Researcher: The site on this PEGA domain-containing protein mixes exposed strands, bearing acidic and amide side chains, with greasy leucine, isoleucine and proline surfaces. How can a nanobody satisfy both kinds of chemistry?

The target is: MQYIQVKYPERRQVLMDDVEVGFTRDREGKECVLEIPEGSHTIRLGGLHDFLPLAQDVDLSQTSRDNPQRLEFIPATDRIPAP

The starting nanobody is: QVQLVESGGGSVQAGGSLRLSCAASGNIRSINVVGWFRQAPGKEREGVAALALFNGKTYYADSVKGRFTVSLDNAKNTVYLQMNSLKPEDTALYYCAARTYFSREGLDDPSEYQYWGQGTQVTVSA

This is the structural model for those sequences.
């Protein structure tokens, strides 16, 4: 099993290859670390399509719960970040 | 599988300009970030610039900020690095790289990128 952390400002369902695998945050607002199978997967959020990018691909190997693959989605209604 | 091919390298005198190209082919819809890296002899590969494809946002190393500009030509699936006011310190082998996911972390970290070009040499003489 491999591990991902999906960053988003709100609690949203995380979908791996269109299958629900958990949430971005728990009900207390803490970021979650999710277990998913090794290999190539497409990650997106559930619910309204108000986030960017609409989907992202990862190819998971050599992750751990303490060192997950991190990826980020940004709310589409916010101004595009200037960083 | 994504293929990246750099071009546009060469020799110039200090103060000159060059434009590097990174042509992408294959499964390019899977790419979220394109980064430029460089490696001078005897040094580690360092991040130079990055472009987030979904919104066009660019990121630059402090050493090149204000002199280098990244841009995208969607019609040609090509990312450019315009290098102005070149210095001898900019001499290096330049690589483009592609990352399938987006995070604001690790934009300058070569280990975060899945696909790499072969590199193009830039030489800046005093």
């Amino acid at each position: 099993m491999q591990y991902i952390q999906v960053k988003y400002p709100e609690r949203r369902q995380v979908l791996m290859d269109d299958v629900e695998v958990g949430f971005t945050r728990d009900r207390e607002g803490k970021e979650c670390v999710l277990e998913i199978p090794e290999g190539s997967h497409t990650i997106r959020l559930g619910g309204l399509h108000d986030f960017l990018p609409l989907a992202q691909d990862v190819d998971l190997s050599q992750t751990s719960r303490d060192n997950p693959q991190r990826l980020e989605f940004i709310p589409a209604t916010d101004r595009i970040p200037a960083p | 599988q994504v293929q990246l091919v750099e071009s546009g390298g060469g020799s110039v005198q200090a103060g000159g300009s060059l434009r590097l190209s990174c042509a992408a082919s294959g499964n390019i819809r899977s790419i979220n970030v394109v980064g430029w890296f460089r490696q001078a002899p005897g040094k580690e590969r360092e991040g130079v610039a990055a472009l987030a494809l979904f919104n066009g946002k660019t990121y630059y190393a402090d050493s090149v900020k204000g002199r280098f500009t990244v841009s995208l030509d969607n019609a040609k699936n090509t990312v450019y690095l315009q290098m102005n006011s070149l210095k001898p310190e900019d001499t290096a082998l330049y690589y483009c790289a592609a990352r399938t996911y987006f995070s604001r972390e690790g934009l300058d970290d070569p280990s975060e990128y899945q696909y790499w070009g072969q590199g193009t040499q830039v030489t800046v003489s005093a």

Modeller: At the outset, its CDR3 hydrogen-bonds to the strands while CDR2 covers a hydrophobic patch. All structures and binding effects here are model predictions, with no experiment behind them. Numbering runs sequentially along each chain, without an antibody scheme.

Researcher: Take F102->W. This CDR3 phenylalanine rests against target E72 and I74, with backbone hydrogen bonds to Q56 and E72.

Modeller: The mutant is predicted to bind worse, and its placement is uncertain. The larger indole may crowd those backbone bonds.

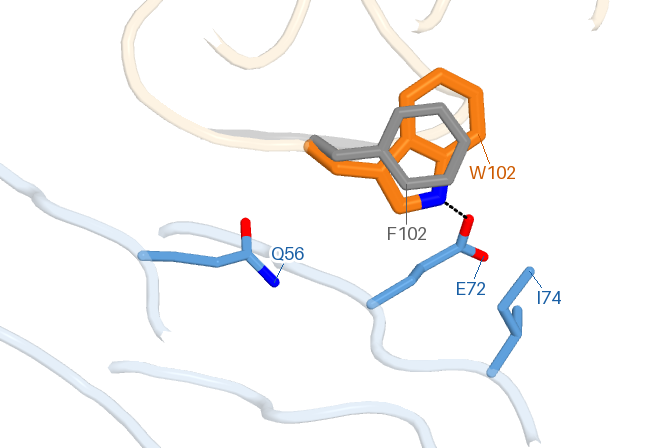
F102->W beside target Q56, E72 and I74, with the old side chain gray, the new one orange and target residues blue. These views use one predicted model apiece and draw its polar contacts as dashes; only those that persist from model to model count as bonds in the text.

Researcher: What about F54->R in CDR2, where the ring covers target L52, P53 and I74?

Modeller: Predicted affinity decreases. No reliable pose emerges, but a charged group probably suits this nonpolar patch poorly.

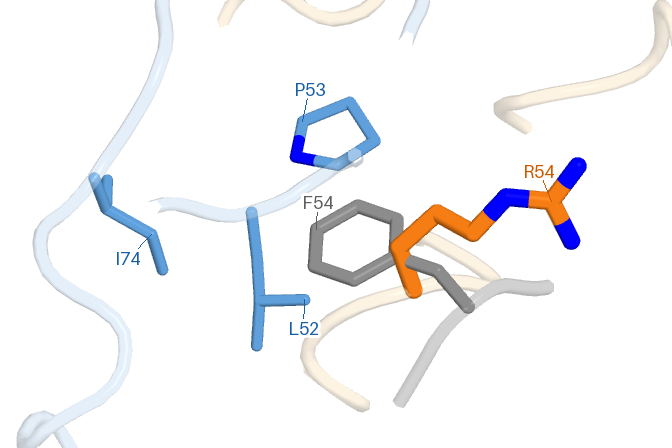
F54->R with target L52, P53 and I74.

Researcher: And F54->L, against the same patch?

Modeller: That is predicted to impair binding, again without a trustworthy pose. Hydrophobicity alone seems insufficient; leucine lacks the ring's broad, flat face.

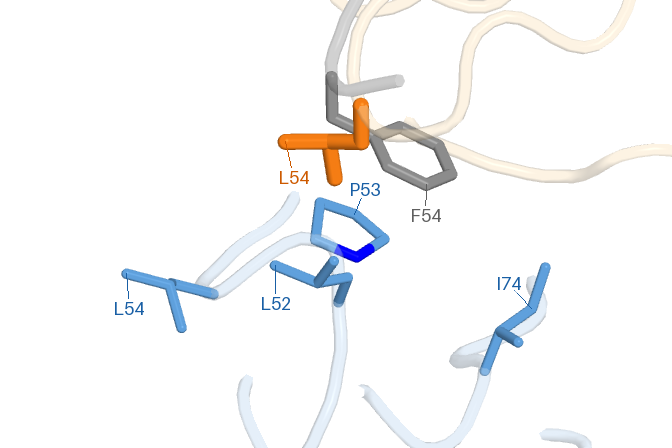
F54->L laid onto the earlier design's pose, with target L52, P53, L54 and I74.

Researcher: N32 in CDR1 only grazes target P53, A55 and Q56. What does N32->E do?

Modeller: The predicted effect is negative. The geometry is unresolved, though a carboxylate would find no positive partner among those residues.

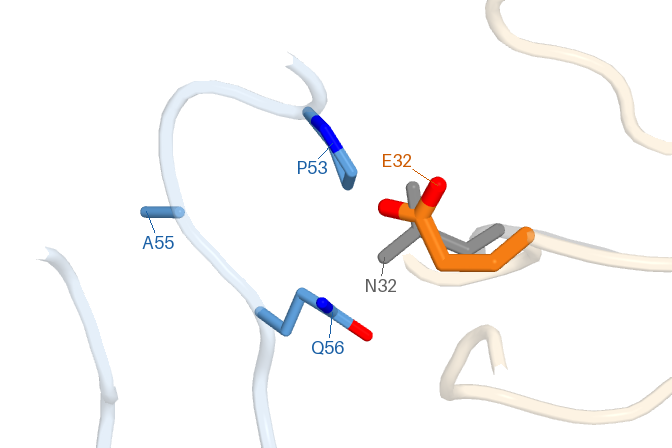
N32->E with target P53, A55 and Q56.

Researcher: R104 in CDR3 forms a salt bridge with target E72. How does R104->K fare?

Modeller: Predicted binding is about the same, so the starting design remains the running best. Keeping the positive charge may suffice, but the pose is too uncertain to confirm a bridge.

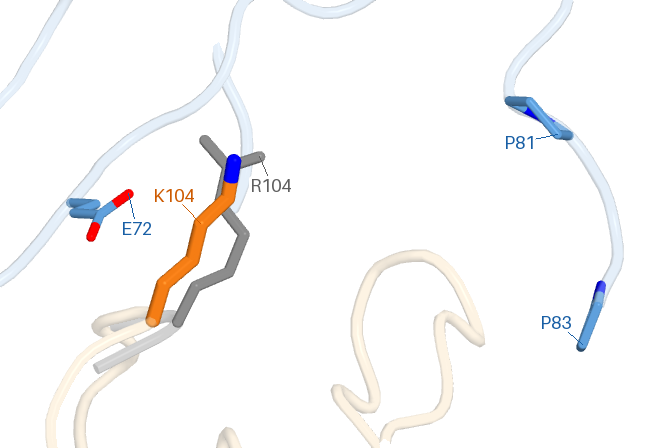
R104->K with target E72, P81 and P83.

Researcher: S30 in CDR1 just brushes target D57. What follows from S30->R?

Modeller: This mutant is predicted to bind better and becomes the running best. R30 lies against D57 and forms a salt bridge, so reach and complementary charge likely explain the gain. Binder N32 also gains a hydrogen bond to the target's A55 backbone, while binder Y101 loses contact with target L71.

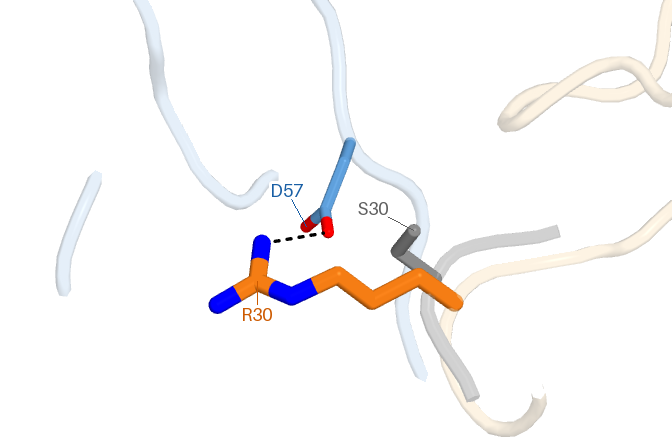
S30->R with target D57.

Researcher: With R30 in place, consider F54->W at the target's L52, P53 and I74 patch.

Modeller: Predicted affinity decreases sharply, and no dependable pose results. Tryptophan is aromatic too, but perhaps the wrong shape for this surface.

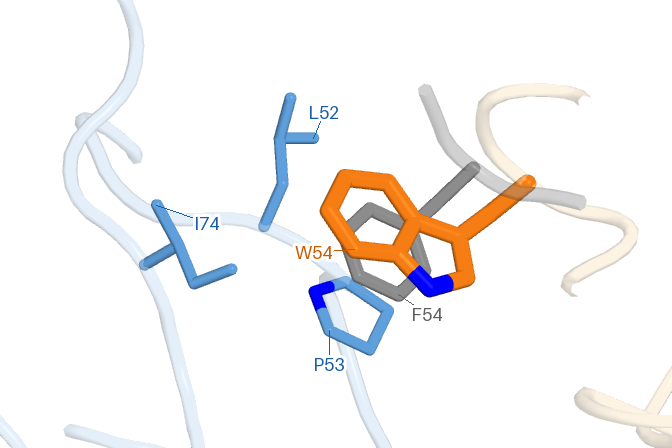
F54->W with target L52, P53 and I74.

Researcher: T100 in CDR3 sits against target D57, pairing backbone to backbone and making a further hydrogen bond to that residue's main chain. What about T100->N?

Modeller: It is predicted to bind far worse. The pose is unclear, but threonine's branched shape favors an extended backbone, and asparagine may reproduce neither that nor the hydroxyl's placement.

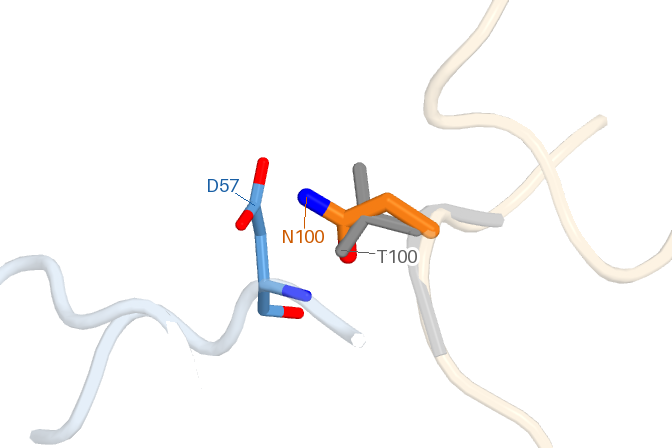
T100->N with target D57.

Researcher: F102->Y adds a hydroxyl to the ring that meets target E72 and I74. What happens?

Modeller: The predicted effect is negative. Y102 keeps the backbone bonds to Q56 and E72 and still leans on E72, but loses I74. Binder N32's bond to target A55 also goes. A polar tip may be awkward beside isoleucine.

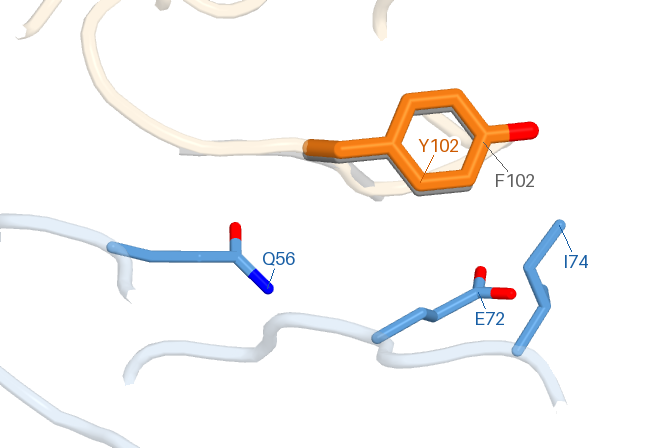
F102->Y with target Q56, E72 and I74.

Researcher: How does F54->L behave alongside R30, replacing the ring over target L52, P53 and I74?

Modeller: It is predicted to impair binding severely, with no well-defined pose. The added salt bridge apparently cannot compensate for losing the phenyl ring.

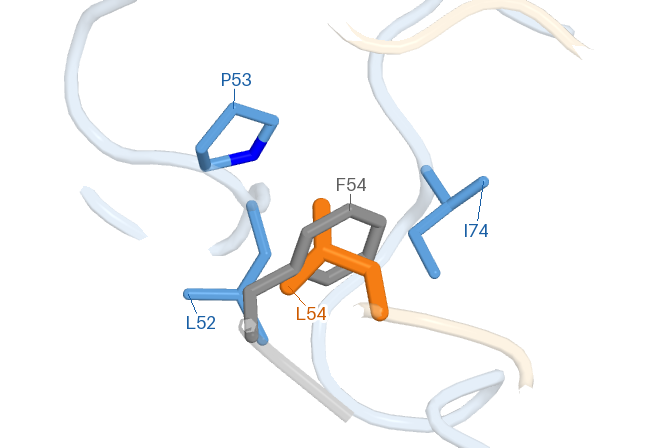
F54->L with target L52, P53 and I74.

Researcher: And F102->I, removing the ring beside target E72 and I74?

Modeller: Predicted affinity is essentially unchanged, so F102 stays. I102 preserves both backbone bonds and touches target P53 instead. Binder L51, F54 and T58 pick up the target's tail at A82, I80 and P83 respectively, while the N32 bond to A55 and the F54 contact with I74 disappear. These changes may offset each other, and aromaticity seems optional here.

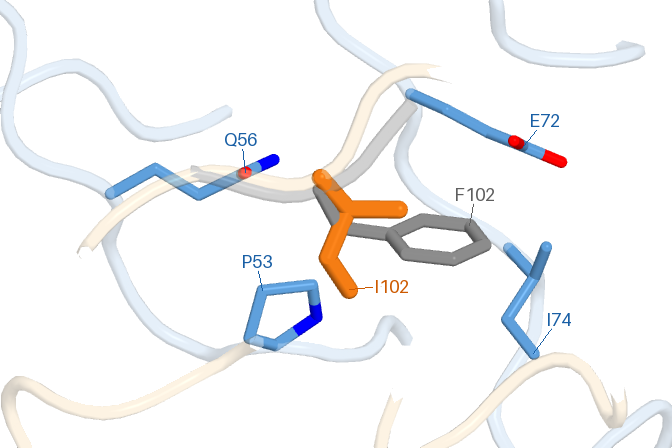
F102->I with target P53, Q56, E72 and I74.

Researcher: F102->R would put a positive charge where the ring touches target E72 and I74. How does it do?

Modeller: The mutant is predicted to bind much worse and cannot be placed with confidence. Despite the nearby glutamate, this position seems to prefer a moderately sized nonpolar group.

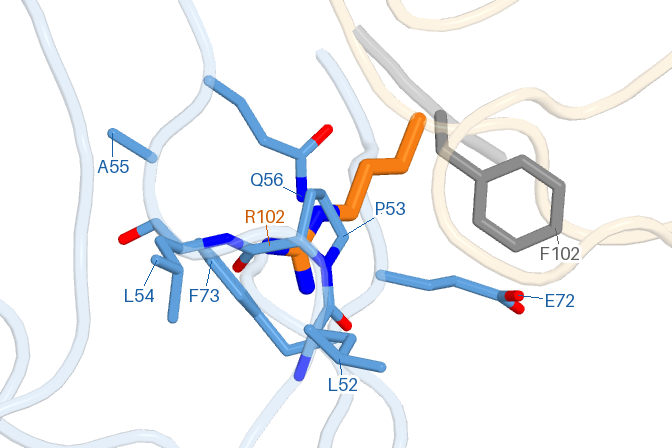
F102->R laid onto the earlier design's pose, with target L52, P53, L54, A55, Q56, E72 and F73.

Researcher: Binder A52 in CDR2 has no persistent target contact. What about A52->L?

Modeller: Predicted affinity increases, and the substitution joins R30 in the running best. The leucine makes no lasting target contact either, although binder Y101 regains target L71. It might steady the binder's loops, but the contacts leave the gain largely unexplained.

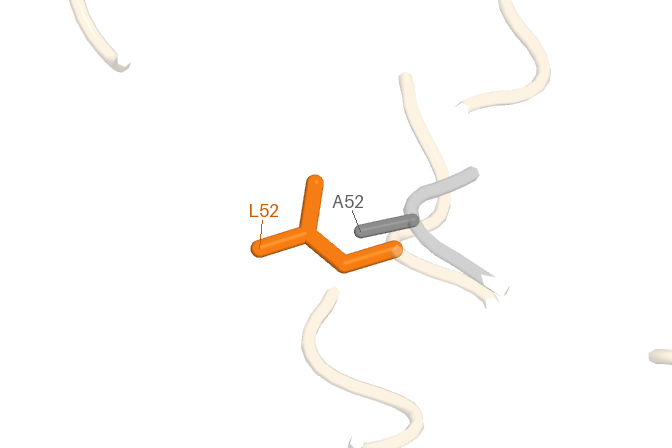
A52->L, with no target residue close enough to be drawn.

Researcher: Y101 in CDR3 now lies across target Q56, V58, Q69 and L71. What does Y101->L do?

Modeller: The predicted effect is strongly negative. L101 keeps V58, Q69 and L71 but loses Q56. Binder F102 gains target P53, yet binder T100 loses its backbone pairing with D57, N32 its bond to A55, and F54 its contact with I74. Leucine may shift the loop and disturb its neighbors.

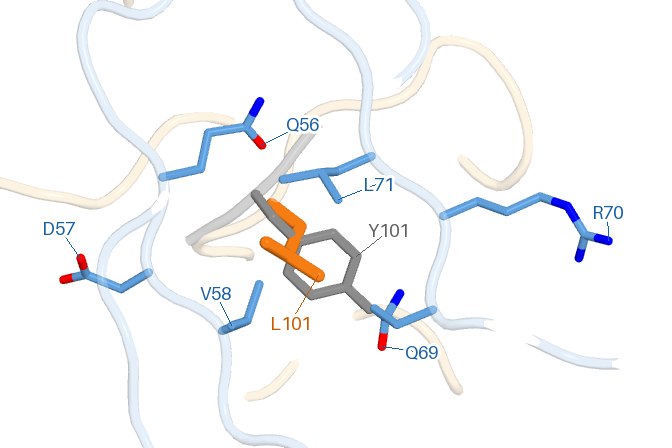
Y101->L with target Q56, D57, V58, Q69, R70 and L71.

Researcher: And Y101->N, at that same surface of target Q56, V58, Q69 and L71?

Modeller: It is predicted to improve binding and is carried forward. N101 only skims those residues and D57, but binder F102 gains target P53, and binder E112 hydrogen-bonds to target Q69. Given the leucine result, shrinking alone is not the explanation. Polarity, shared by tyrosine and asparagine, may suit the flanking glutamines, with the smaller residue letting the loop settle closer.

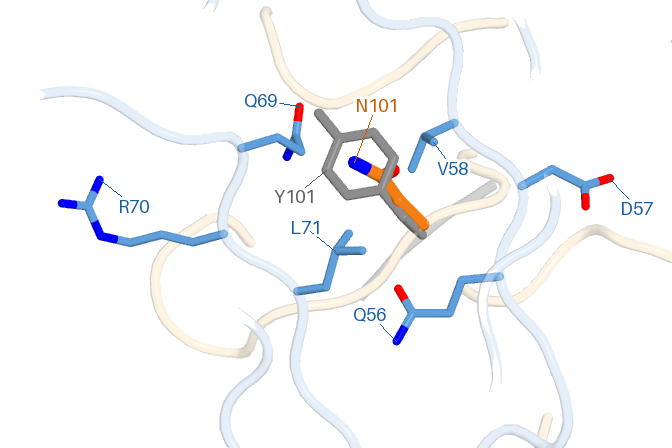
Y101->N with target Q56, D57, V58, Q69, R70 and L71.

Researcher: On this background, what does F54->W do where phenylalanine spans target L52, P53 and I74?

Modeller: Predicted affinity decreases steeply. W54 retains L52 and P53 but misses I74, which binder F102 touches instead. Phenylalanine seems to fit the whole patch in a way that the larger, smaller and charged replacements do not.

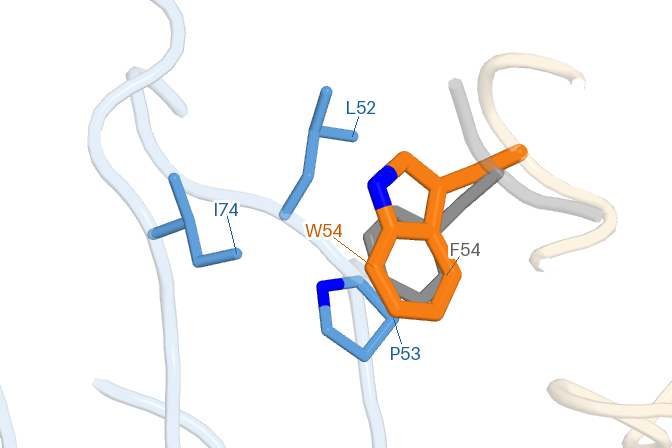
F54->W with target L52, P53 and I74.

Researcher: R29 in CDR1 makes no sustained contact with the target. What about R29->S?

Modeller: The predicted effect is neutral, and R29 is kept. Serine does not engage the target either, suggesting that the benefit of arginine at position 30 comes from placement more than overall charge.

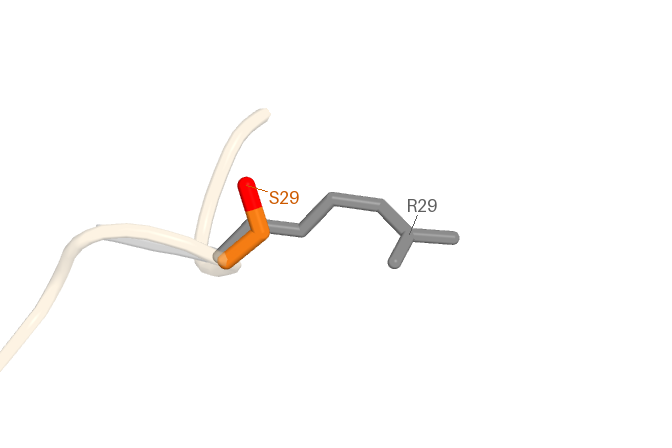
R29->S, with no target residue close enough to be drawn.

Researcher: Binder K57 in CDR2 also lacks a regular target contact. And K57->R?

Modeller: Predicted binding hardly moves, so lysine stays. The arginine glances off target I80, probably too lightly to matter.

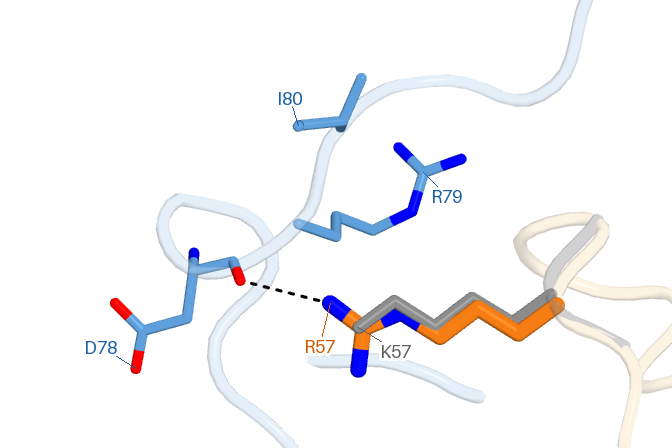
K57->R with target D78, R79 and I80.

Researcher: What about T100->H, replacing the threonine that hydrogen-bonds to the main chain of target D57?

Modeller: That mutant is predicted to bind worse. H100 still touches D57, but both hydrogen bonds vanish, as does binder F102's contact with target P53. Like asparagine, histidine is polar but probably lacks the geometry for this strand pairing.

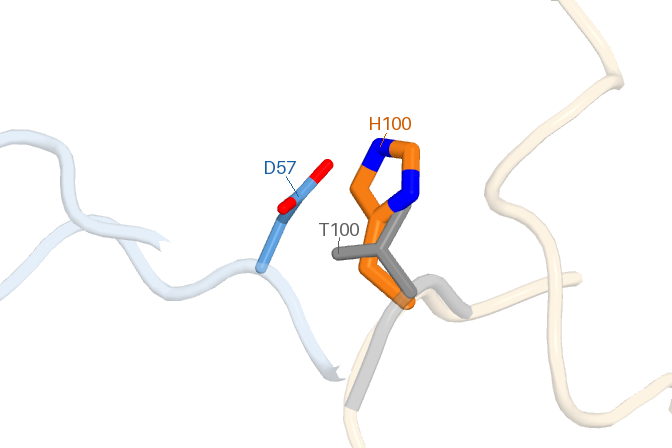
T100->H with target D57.

Researcher: Which design comes out best overall?

Modeller: The one carrying S30->R, A52->L and Y101->N. It is predicted to bind far better than the start, with a confidently modelled interface.

Its sequence is: QVQLVESGGGSVQAGGSLRLSCAASGNIRRINVVGWFRQAPGKEREGVAALLLFNGKTYYADSVKGRFTVSLDNAKNTVYLQMNSLKPEDTALYYCAARTNFSREGLDDPSEYQYWGQGTQVTVSA

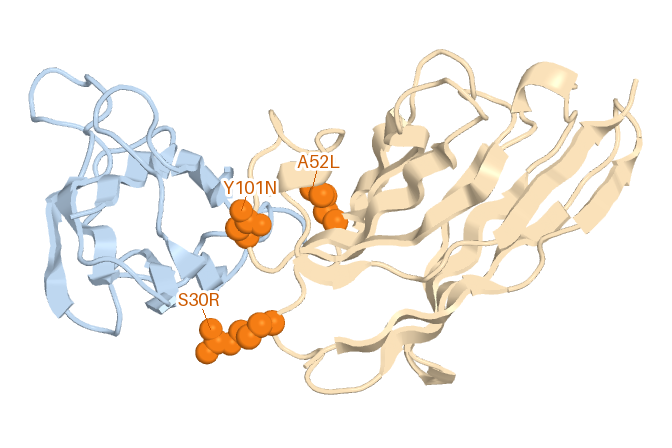
The whole final complex, with the target pale blue, the binder pale orange and side chains that differ from the start as orange spheres.

Researcher: So what does this target want from a binder?

Modeller: The predictions favor a CDR3 that bonds to the target's strands through its backbone, with binder T100 at target D57 and binder F102 at Q56 and E72. Position 100 does best as threonine. Position 102 suits a medium-sized hydrophobe, phenylalanine or isoleucine, while position 54 specifically favors phenylalanine over target L52, P53 and I74.

Around that core, they favor positive side chains that reach the target's acids: binder R30 for D57 and R104 for E72, with lysine apparently tolerated at 104. Neutral amides suit binder positions 32, which bonds to the target's A55 backbone, and 101, with binder E112 meeting target Q69. Leucine at binder position 52 seems to help indirectly.

The predictions argue against tryptophan or arginine at binder positions 54 and 102, tyrosine at 102, leucine at 54 or 101, glutamate at 32, and asparagine or histidine at 100.